# A nanobody against bacterial ribosomal protein uL22

Target, large ribosomal subunit protein uL22: MTATAALRHLRMSPRKLRPLCNEVRGKKVGDAVSFLMACRRKAAVPLLKLVRSAVANADRKGGVDVDNLYIRELLCDQGVTMKRWLTRAKGSASPILKRSSHLKVVLDEFTQ

Starting nanobody (VHH): QVQLVESGGGLVQPGGSLRLSCAASGFTLRKVLSSWVRQAPGEGFEWVSSISPSGRTRDGDSAKGRFTTSRDDAKNTLYLQMSNLQPEDTGVYYCATFTFSPDDDGPVSWGQGTQVTVSS

Predicted complex (target, then binder):
Amino acid sequence: MTATAALRHLRMSPRKLRPLCNEVRGKKVGDAVSFLMACRRKAAVPLLKLVRSAVANADRKGGVDVDNLYIRELLCDQGVTMKRWLTRAKGSASPILKRSSHLKVVLDEFTQ
Amino acid sequence: QVQLVESGGGLVQPGGSLRLSCAASGFTLRKVLSSWVRQAPGEGFEWVSSISPSGRTRDGDSAKGRFTTSRDDAKNTLYLQMSNLQPEDTGVYYCATFTFSPDDDGPVSWGQGTQVTVSS
């Protein structure tokens, strides 16, 4: 049994998300959530929401036990990059890049 | 309204014991993953232990052998029994919950914390 969730067009750089994705990929859901809650970084919030959505989808398919779920895949792809221009005091302009990300998680049941 | 209220902190001598409580309202603890997390002064957060909806516990390295997490479903209350406390256990102890249901609330809820101080 597999369950998935995605979060597209997240206004957060993949650079901030990928380290957390790497830490939790392959973990049991309970372990991943415990790590993300304690790290208290801003990037953990969308990952926790993503995991919650995937668990809800797994529950709809057959009432799975959360203790038996693990993160099989966790993908963080670069989304659209927007440019903003910062006007400086001397009349020059400097570009500001606003990056975005797409997240996808795949949960699977493990056998013991 | 979701609320988590910690209590039971205080000043104890090294080697002492404390039992922390976290009373939950607005939701059922049996339906969430519940955790104890602590923060020493000037330091980051450290995960202490967790209990799953099914009752399976998982302990962090600092908690093994000394701390026991439990849940009373009738009182909707989470407990942390701490024994053999040492000065390095000093800090603010928080209960935190993660809901697996896509309800209106965000996925994580935190209490305000209770202070534990271990000193002579």

The site is a largely helical face of the target. Its Val33, Met37, Leu48 and Val55 offer hydrophobic surface, Arg52 carries a positive charge, and Asp31, Asp65 and Asp67 form an acidic region. The binder begins with CDR3 across the hydrophobic surface, CDR2 facing the acidic region, and CDR1 and the framework along the target's stretch from Gly30 to Ala38.

Numbering is sequential along each chain and follows no antibody scheme, and all substitutions are in the binder. Structures and outcomes are computed, not measured, with each effect resting on how a structure prediction scores the interface. Each step is compared with the incumbent, the best design so far.

## CDR3 on the helical face, and the edge of CDR2

Step 1 changes phenylalanine 98 to glutamate and proline 107 to tryptophan, and predicted binding is far weaker. In the incumbent, Phe98 rests among the target's Val33, Met37, Leu48 and Arg52, while Pro107 lies against Leu48, Lys49 and Arg52. The variant cannot be placed reliably. A carboxylate on nonpolar surface and a bulky indole in place of a compact ring are both plausible causes.

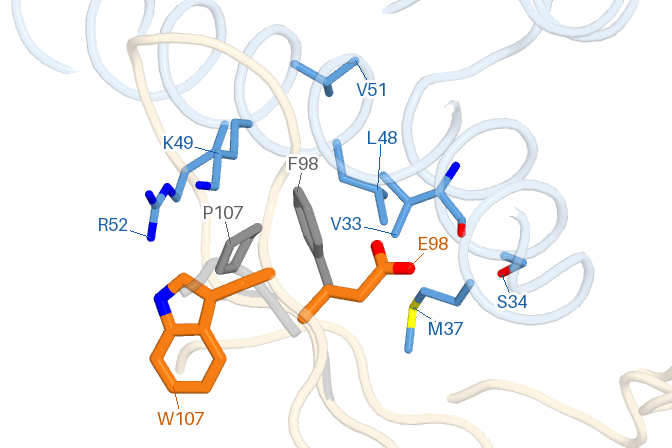
Phenylalanine 98 to glutamate and proline 107 to tryptophan, laid onto the earlier pose near target Val33, Met37, Leu48 and Arg52, with old side chains gray, new ones orange and target residues blue. In every panel, a dashed line is a polar contact in that particular model; the text counts only contacts that most of the models share.

Step 2, serine 54 to histidine with valine 108 to phenylalanine, leaves predicted binding about the same and is not kept. Position 54 moves its hydrogen bond from target Asp67 to Asp65, and position 108 shifts from target Met37 to Leu48. The binder's Pro107 also loses Lys49 and Arg52, so gains and losses may cancel.

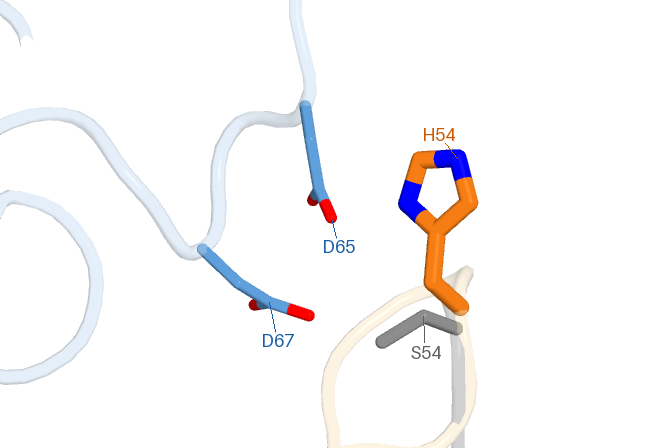
Serine 54 to histidine, with target Asp65 and Asp67.

In step 3, proline 107 to alanine is neutral by the score, and proline stays. Alanine keeps target Arg52 but gives up Leu48 and Lys49. Elsewhere the binder's Phe100 reaches target Val29, and its Arg58 comes near the like charge of target Lys28. The proline ring seems dispensable here.

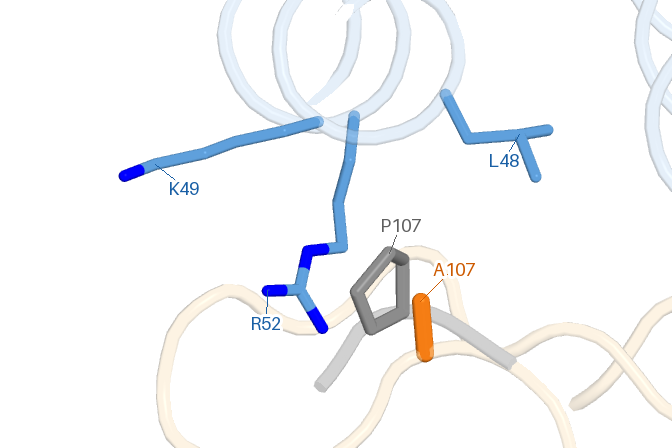
Proline 107 to alanine, with target Leu48, Lys49 and Arg52.

Step 4 combines threonine 97 to leucine with aspartate 105 to glutamate and is disfavored by the calculation. Thr97 only grazes target Met37, Asp105 has no lasting partner, and the variant's placement is uncertain. The contacts do not explain the loss.

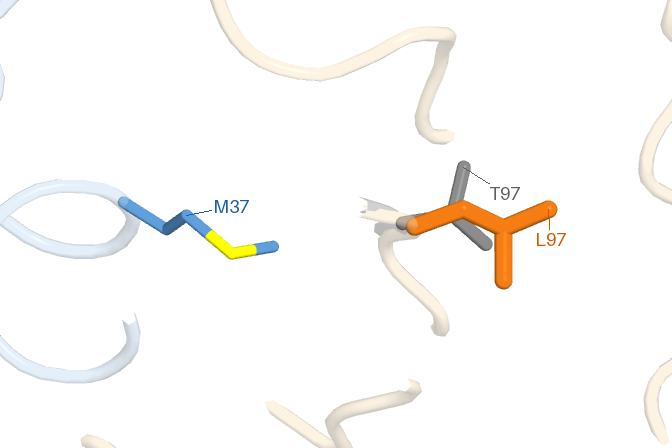
Threonine 97 to leucine, with target Met37.

Proline 102 to lysine, in step 5, makes no appreciable difference to predicted binding and is not adopted. Proline sits against target Ala56, whereas lysine merely brushes Arg52, suggesting that the Ala56 contact contributes little.

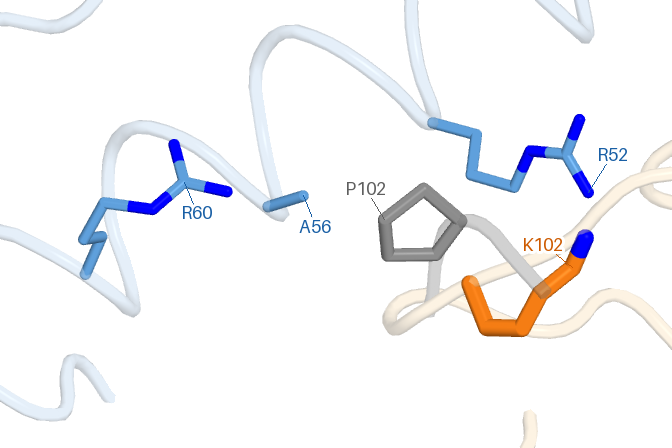
Proline 102 to lysine, with target Arg52, Ala56 and Arg60.

Step 6 changes threonine 99 to lysine and valine 108 to histidine, a pair computed to be unfavorable. Thr99 lies at the fringe of target Arg52 and Val108 leans on Met37, but no dependable arrangement emerges for the variant. Lysine may be repelled by the arginine, or histidine may be too polar for the methionine surface.

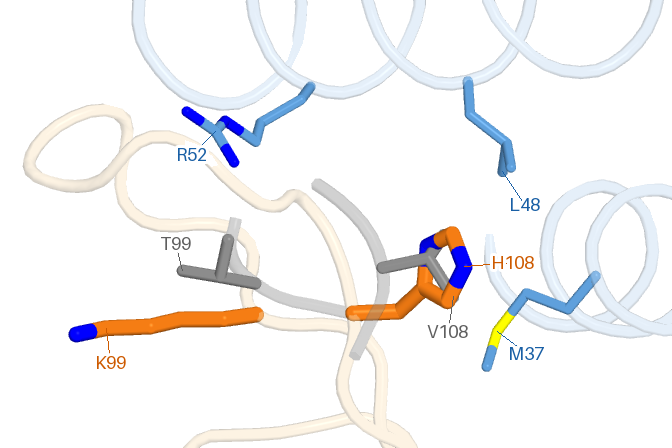
Valine 108 to histidine and threonine 99 to lysine, with target Met37, Leu48 and Arg52.

Step 7 makes a single substitution, threonine 99 to glycine, and predicted binding is weaker. The marginal contact with target Arg52 persists, and the binder's Leu33 even gains contact with target Val33. The cost may instead come from glycine's flexibility, which could loosen the backbone between the binder's Phe98 and Phe100.

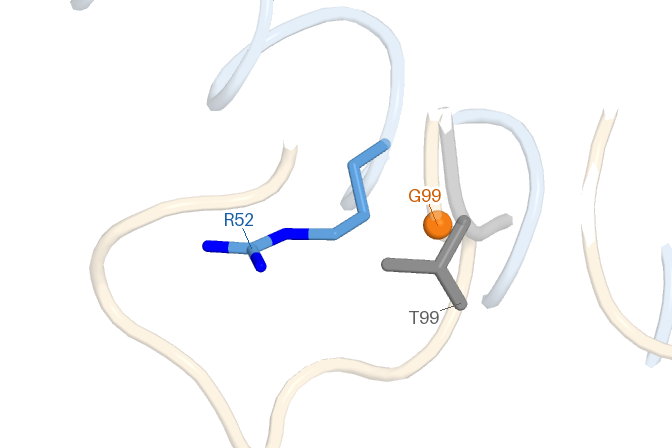
Threonine 99 to glycine, with target Arg52.

With alanine 96 to tryptophan and threonine 97 to phenylalanine, step 8 is far inferior by the score. Both original residues only skim target Met37, and the variant finds no convincing position on the target. Large rings at the base of CDR3 may crowd the interface or distort the loop. The starting design remains the incumbent.

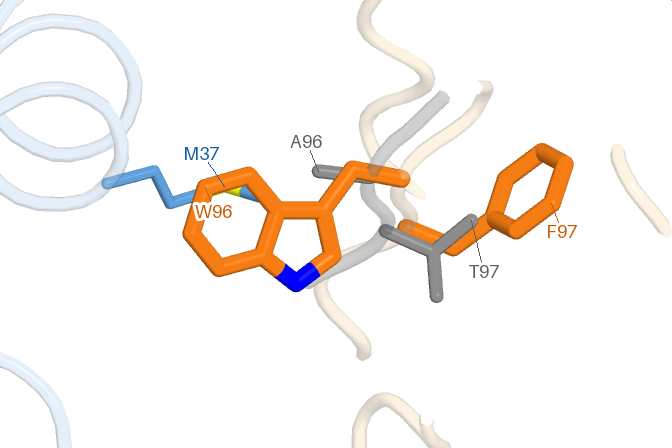
Alanine 96 to tryptophan and threonine 97 to phenylalanine, with target Met37.

## The target's acidic region and Arg52

Step 9 changes serine 54 to arginine and threonine 99 to aspartate, and predicted binding is stronger. Where Ser54 forms a hydrogen bond with target Asp67, the longer Arg54 lies along Asp65 and makes a salt bridge with it. Asp99 stays at the margin of target Arg52, although its negative charge may help at a distance. Each substitution complements a nearby charge, and their shares cannot be separated. Both enter the incumbent.

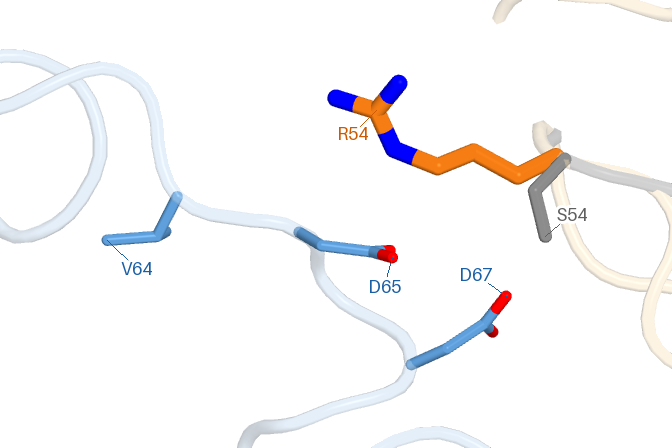
Serine 54 to arginine, with target Val64, Asp65 and Asp67.

In step 10, serine 101 to leucine is disfavored by the calculation. A glancing contact with target Arg52 becomes a backbone hydrogen bond, but the binder's Leu33 comes away from target Gly30. That loss, or a nonpolar side chain in charged surroundings, may outweigh the new bond.

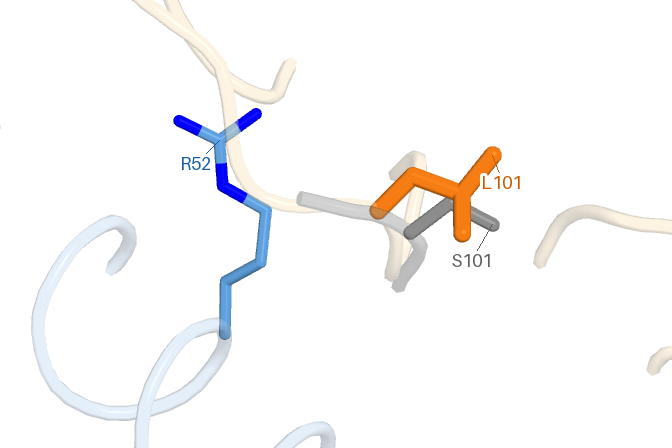
Serine 101 to leucine, with target Arg52.

Step 11 pairs arginine 58 to lysine with aspartate 104 to serine and is superior by the score. The incumbent's Arg58 forms salt bridges with target Asp31 and Asp67, and lysine retains only that with Asp31. Asp104 has no stable partner, whereas Ser104 engages target Arg52 through hydrogen bonds, including a backbone one. These bonds are a plausible source of the gain, though neither substitution is tested alone. Both are carried forward.

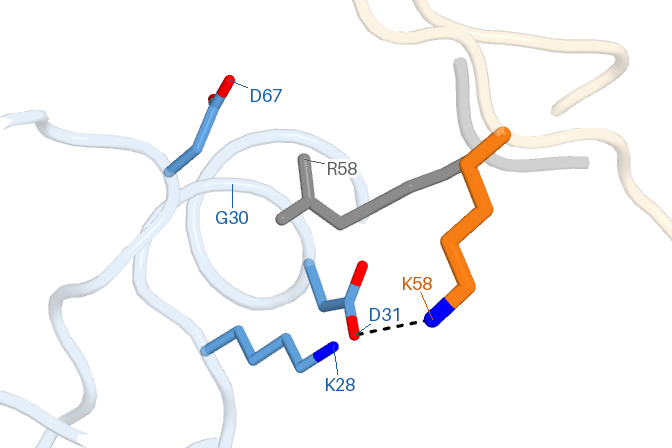
Arginine 58 to lysine, with target Lys28, Gly30, Asp31 and Asp67.

Proline 102 to isoleucine, in step 12, is level with the incumbent by the score and is not kept. Like lysine before it, isoleucine trades contact with target Ala56 for a faint approach to Arg52. This position appears to tolerate quite different side chains.

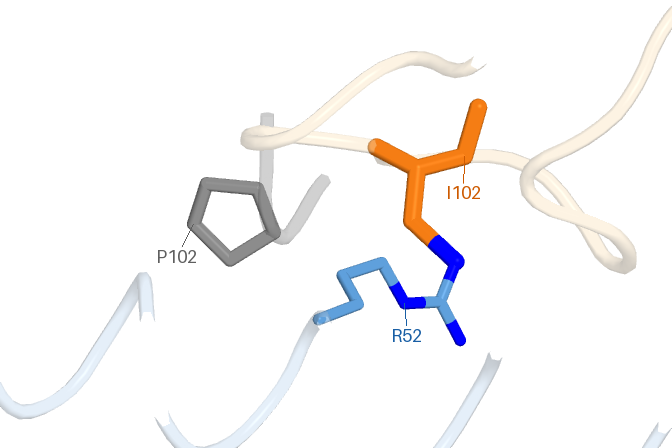
Proline 102 to isoleucine, with the old binder laid onto the new pose beside target Arg52.

Step 13 changes the binder's serine 52 to arginine and arginine 54 to isoleucine, and predicted binding is much weaker. The new arginine replaces a hydrogen bond to target Asp67 with a salt bridge. Ile54, however, loses the bridge to Asp65 and hardly reaches Asp67, while the binder's Pro107 slips off target Lys49. A hydrophobic residue probably suits this acidic loop poorly, and arginine may also be too large for position 52.

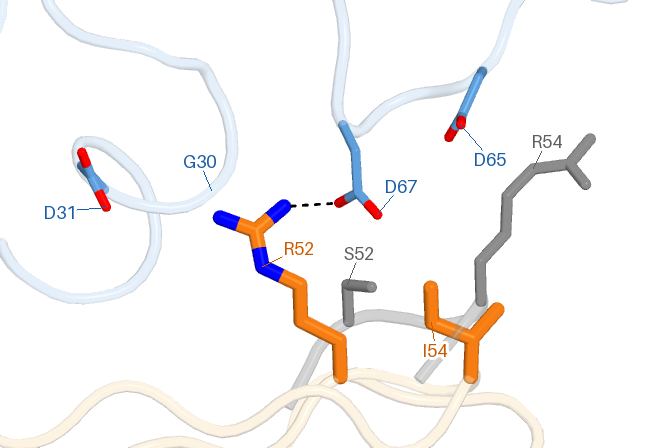
Serine 52 to arginine and arginine 54 to isoleucine, with target Gly30, Asp31, Asp65 and Asp67.

## CDR1 and the helix around target Gly30

Step 14, leucine 33 to phenylalanine with serine 35 to arginine, is computed to be strongly unfavorable. Leu33 fits against target Gly30, and Ser35 lightly meets target Ser34 and Met37. The variant has no trustworthy docked position. Glycine lets a partner come close to the helix backbone, so there may be little room here for larger side chains.

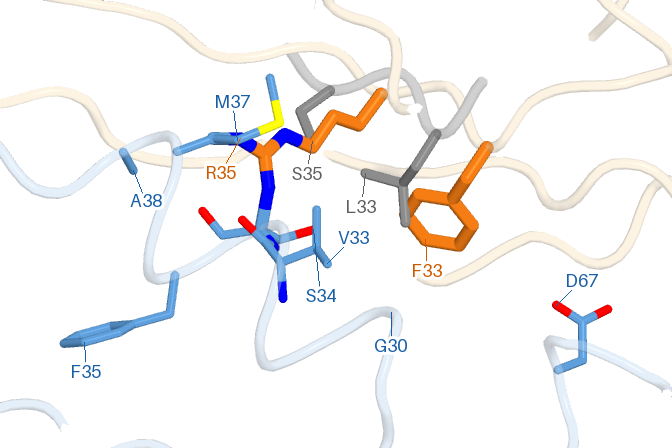
Serine 35 to arginine and leucine 33 to phenylalanine, with target residues including Gly30, Val33, Ser34 and Met37.

Step 15 changes leucine 33 to alanine and returns lysine 58 to arginine, and the result is far inferior by the score. Ala33 makes no consistent contact, while Arg58 keeps the salt bridge to target Asp31 and also meets Gly30. The binder's Phe100 gains target Val33, and its Pro107 loses Lys49. Removing leucine's cover over Gly30 is a likely cost, though the reversal at position 58 may contribute.

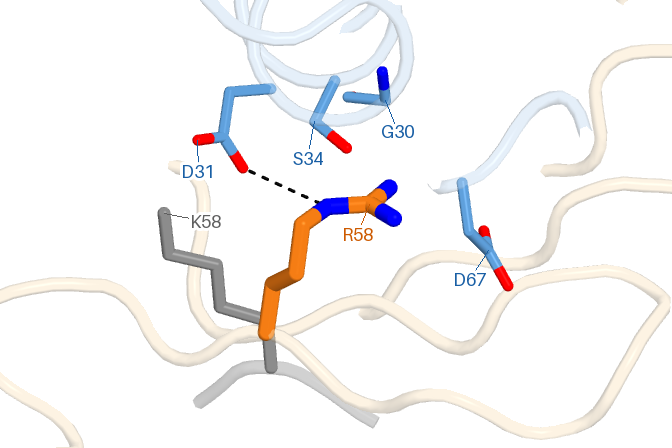
Lysine 58 to arginine, with target Gly30, Asp31, Ser34 and Asp67.

In step 16, leucine 33 to histidine and serine 35 to glycine are heavily disfavored by the calculation. The modelled complex is too uncertain to show what replaces leucine's contact with target Gly30. Histidine is more polar and differently shaped, and glycine may destabilize the binder's strand. Every replacement of Leu33 fares badly, but each comes with a second substitution.

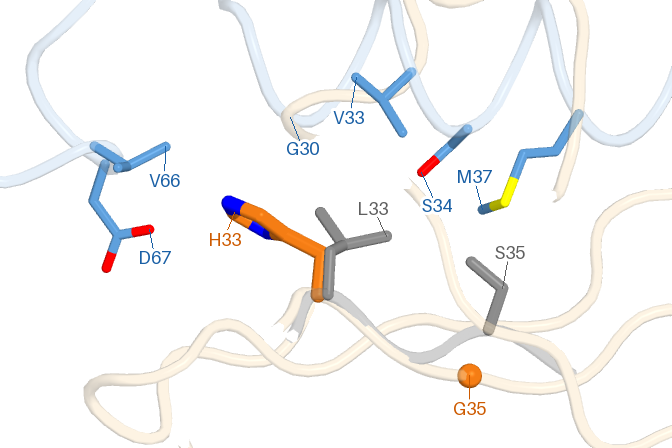
Leucine 33 to histidine and serine 35 to glycine, laid onto the earlier pose near target Gly30, Val33, Ser34 and Met37.

## The middle of CDR3, with CDR2

Step 17 changes arginine 56 to lysine and phenylalanine 98 to isoleucine, giving far weaker predicted binding. In the incumbent, Arg56 has a salt bridge to target Asp67, and Phe98 spans target Val33, Met37, Leu48 and Arg52. The variant does not settle into a credible complex. Charge and hydrophobicity are preserved, which suggests that the arginine's reach, the ring's broad face, or both matter.

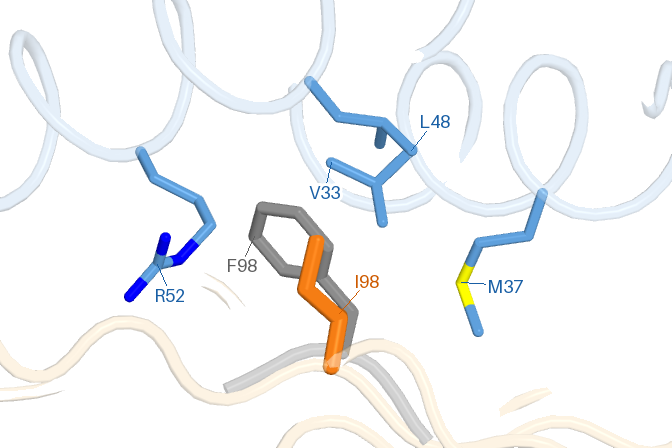
Phenylalanine 98 to isoleucine, with target Val33, Met37, Leu48 and Arg52.

Serine 101 to aspartate, in step 18, is computed to be favorable and joins the incumbent. A slight contact with target Arg52 becomes a backbone hydrogen bond, while the binder's Phe100 loses target Val29. Leucine makes the same kind of bond and is disfavored, so the bond alone cannot explain the gain. Aspartate's charge probably suits the arginine's neighborhood better.

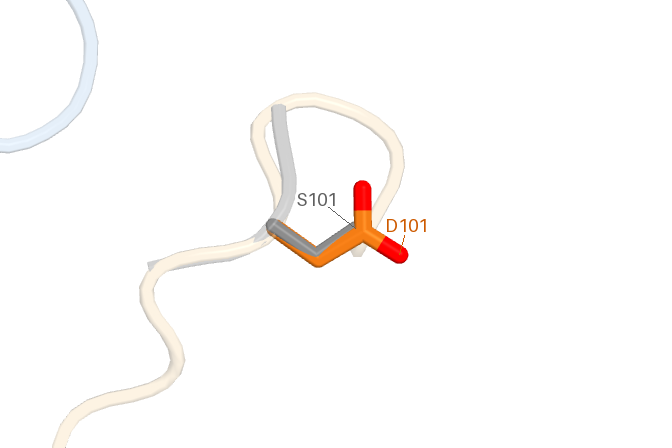
Serine 101 to aspartate, with no target residue close enough to be drawn.

## The whole interface

The best design comes from step 18, and its predicted binding is far stronger than the starting design's, with a confidently modelled interface. It carries serine 54 to arginine, arginine 58 to lysine, threonine 99 to aspartate, serine 101 to aspartate and aspartate 104 to serine.

Final nanobody: QVQLVESGGGLVQPGGSLRLSCAASGFTLRKVLSSWVRQAPGEGFEWVSSISPRGRTKDGDSAKGRFTTSRDDAKNTLYLQMSNLQPEDTGVYYCATFDFDPDSDGPVSWGQGTQVTVSS

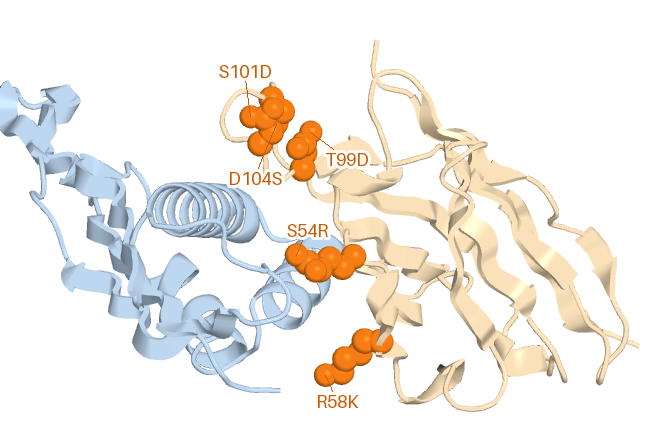
The final complex, with the target pale blue, the binder pale orange and side chains that differ from the start as orange spheres.

The predictions favor a hydrophobic center flanked by complementary charges. The binder's aromatic Phe98 covers the target patch around Met37 and Leu48, Phe100 meets Val55 and Val66, and the medium-sized, nonpolar Leu33 covers Gly30. Binder Val108 adds contact with Met37, while framework residues Val37, Phe45 and Trp47 rest on target Ala38, Arg40 and Ser34, respectively. Phe100 and these framework residues are never varied, so their roles rest on modelled contacts alone.

Opposite the acidic region, the favored CDR2 is basic: Arg54, Arg56 and Lys58 pair with target Asp65, Asp67 and Asp31, and the small Ser50 and Ser52 form hydrogen bonds with Ser34 and Asp67. Around target Arg52, the favored CDR3 has acidic or small polar residues, namely Asp99, Asp101 and Ser104. Binder position 102 accepts lysine or isoleucine, and 107 accepts alanine.

The calculation disfavors glycine at binder position 99 and leucine at 101. On the less direct evidence of paired substitutions, it also argues against replacing Leu33 or Phe98, adding bulk at 35, 96 or 97, placing a positive charge at 99, and turning a hydrophobic residue at 54 toward the target's aspartates.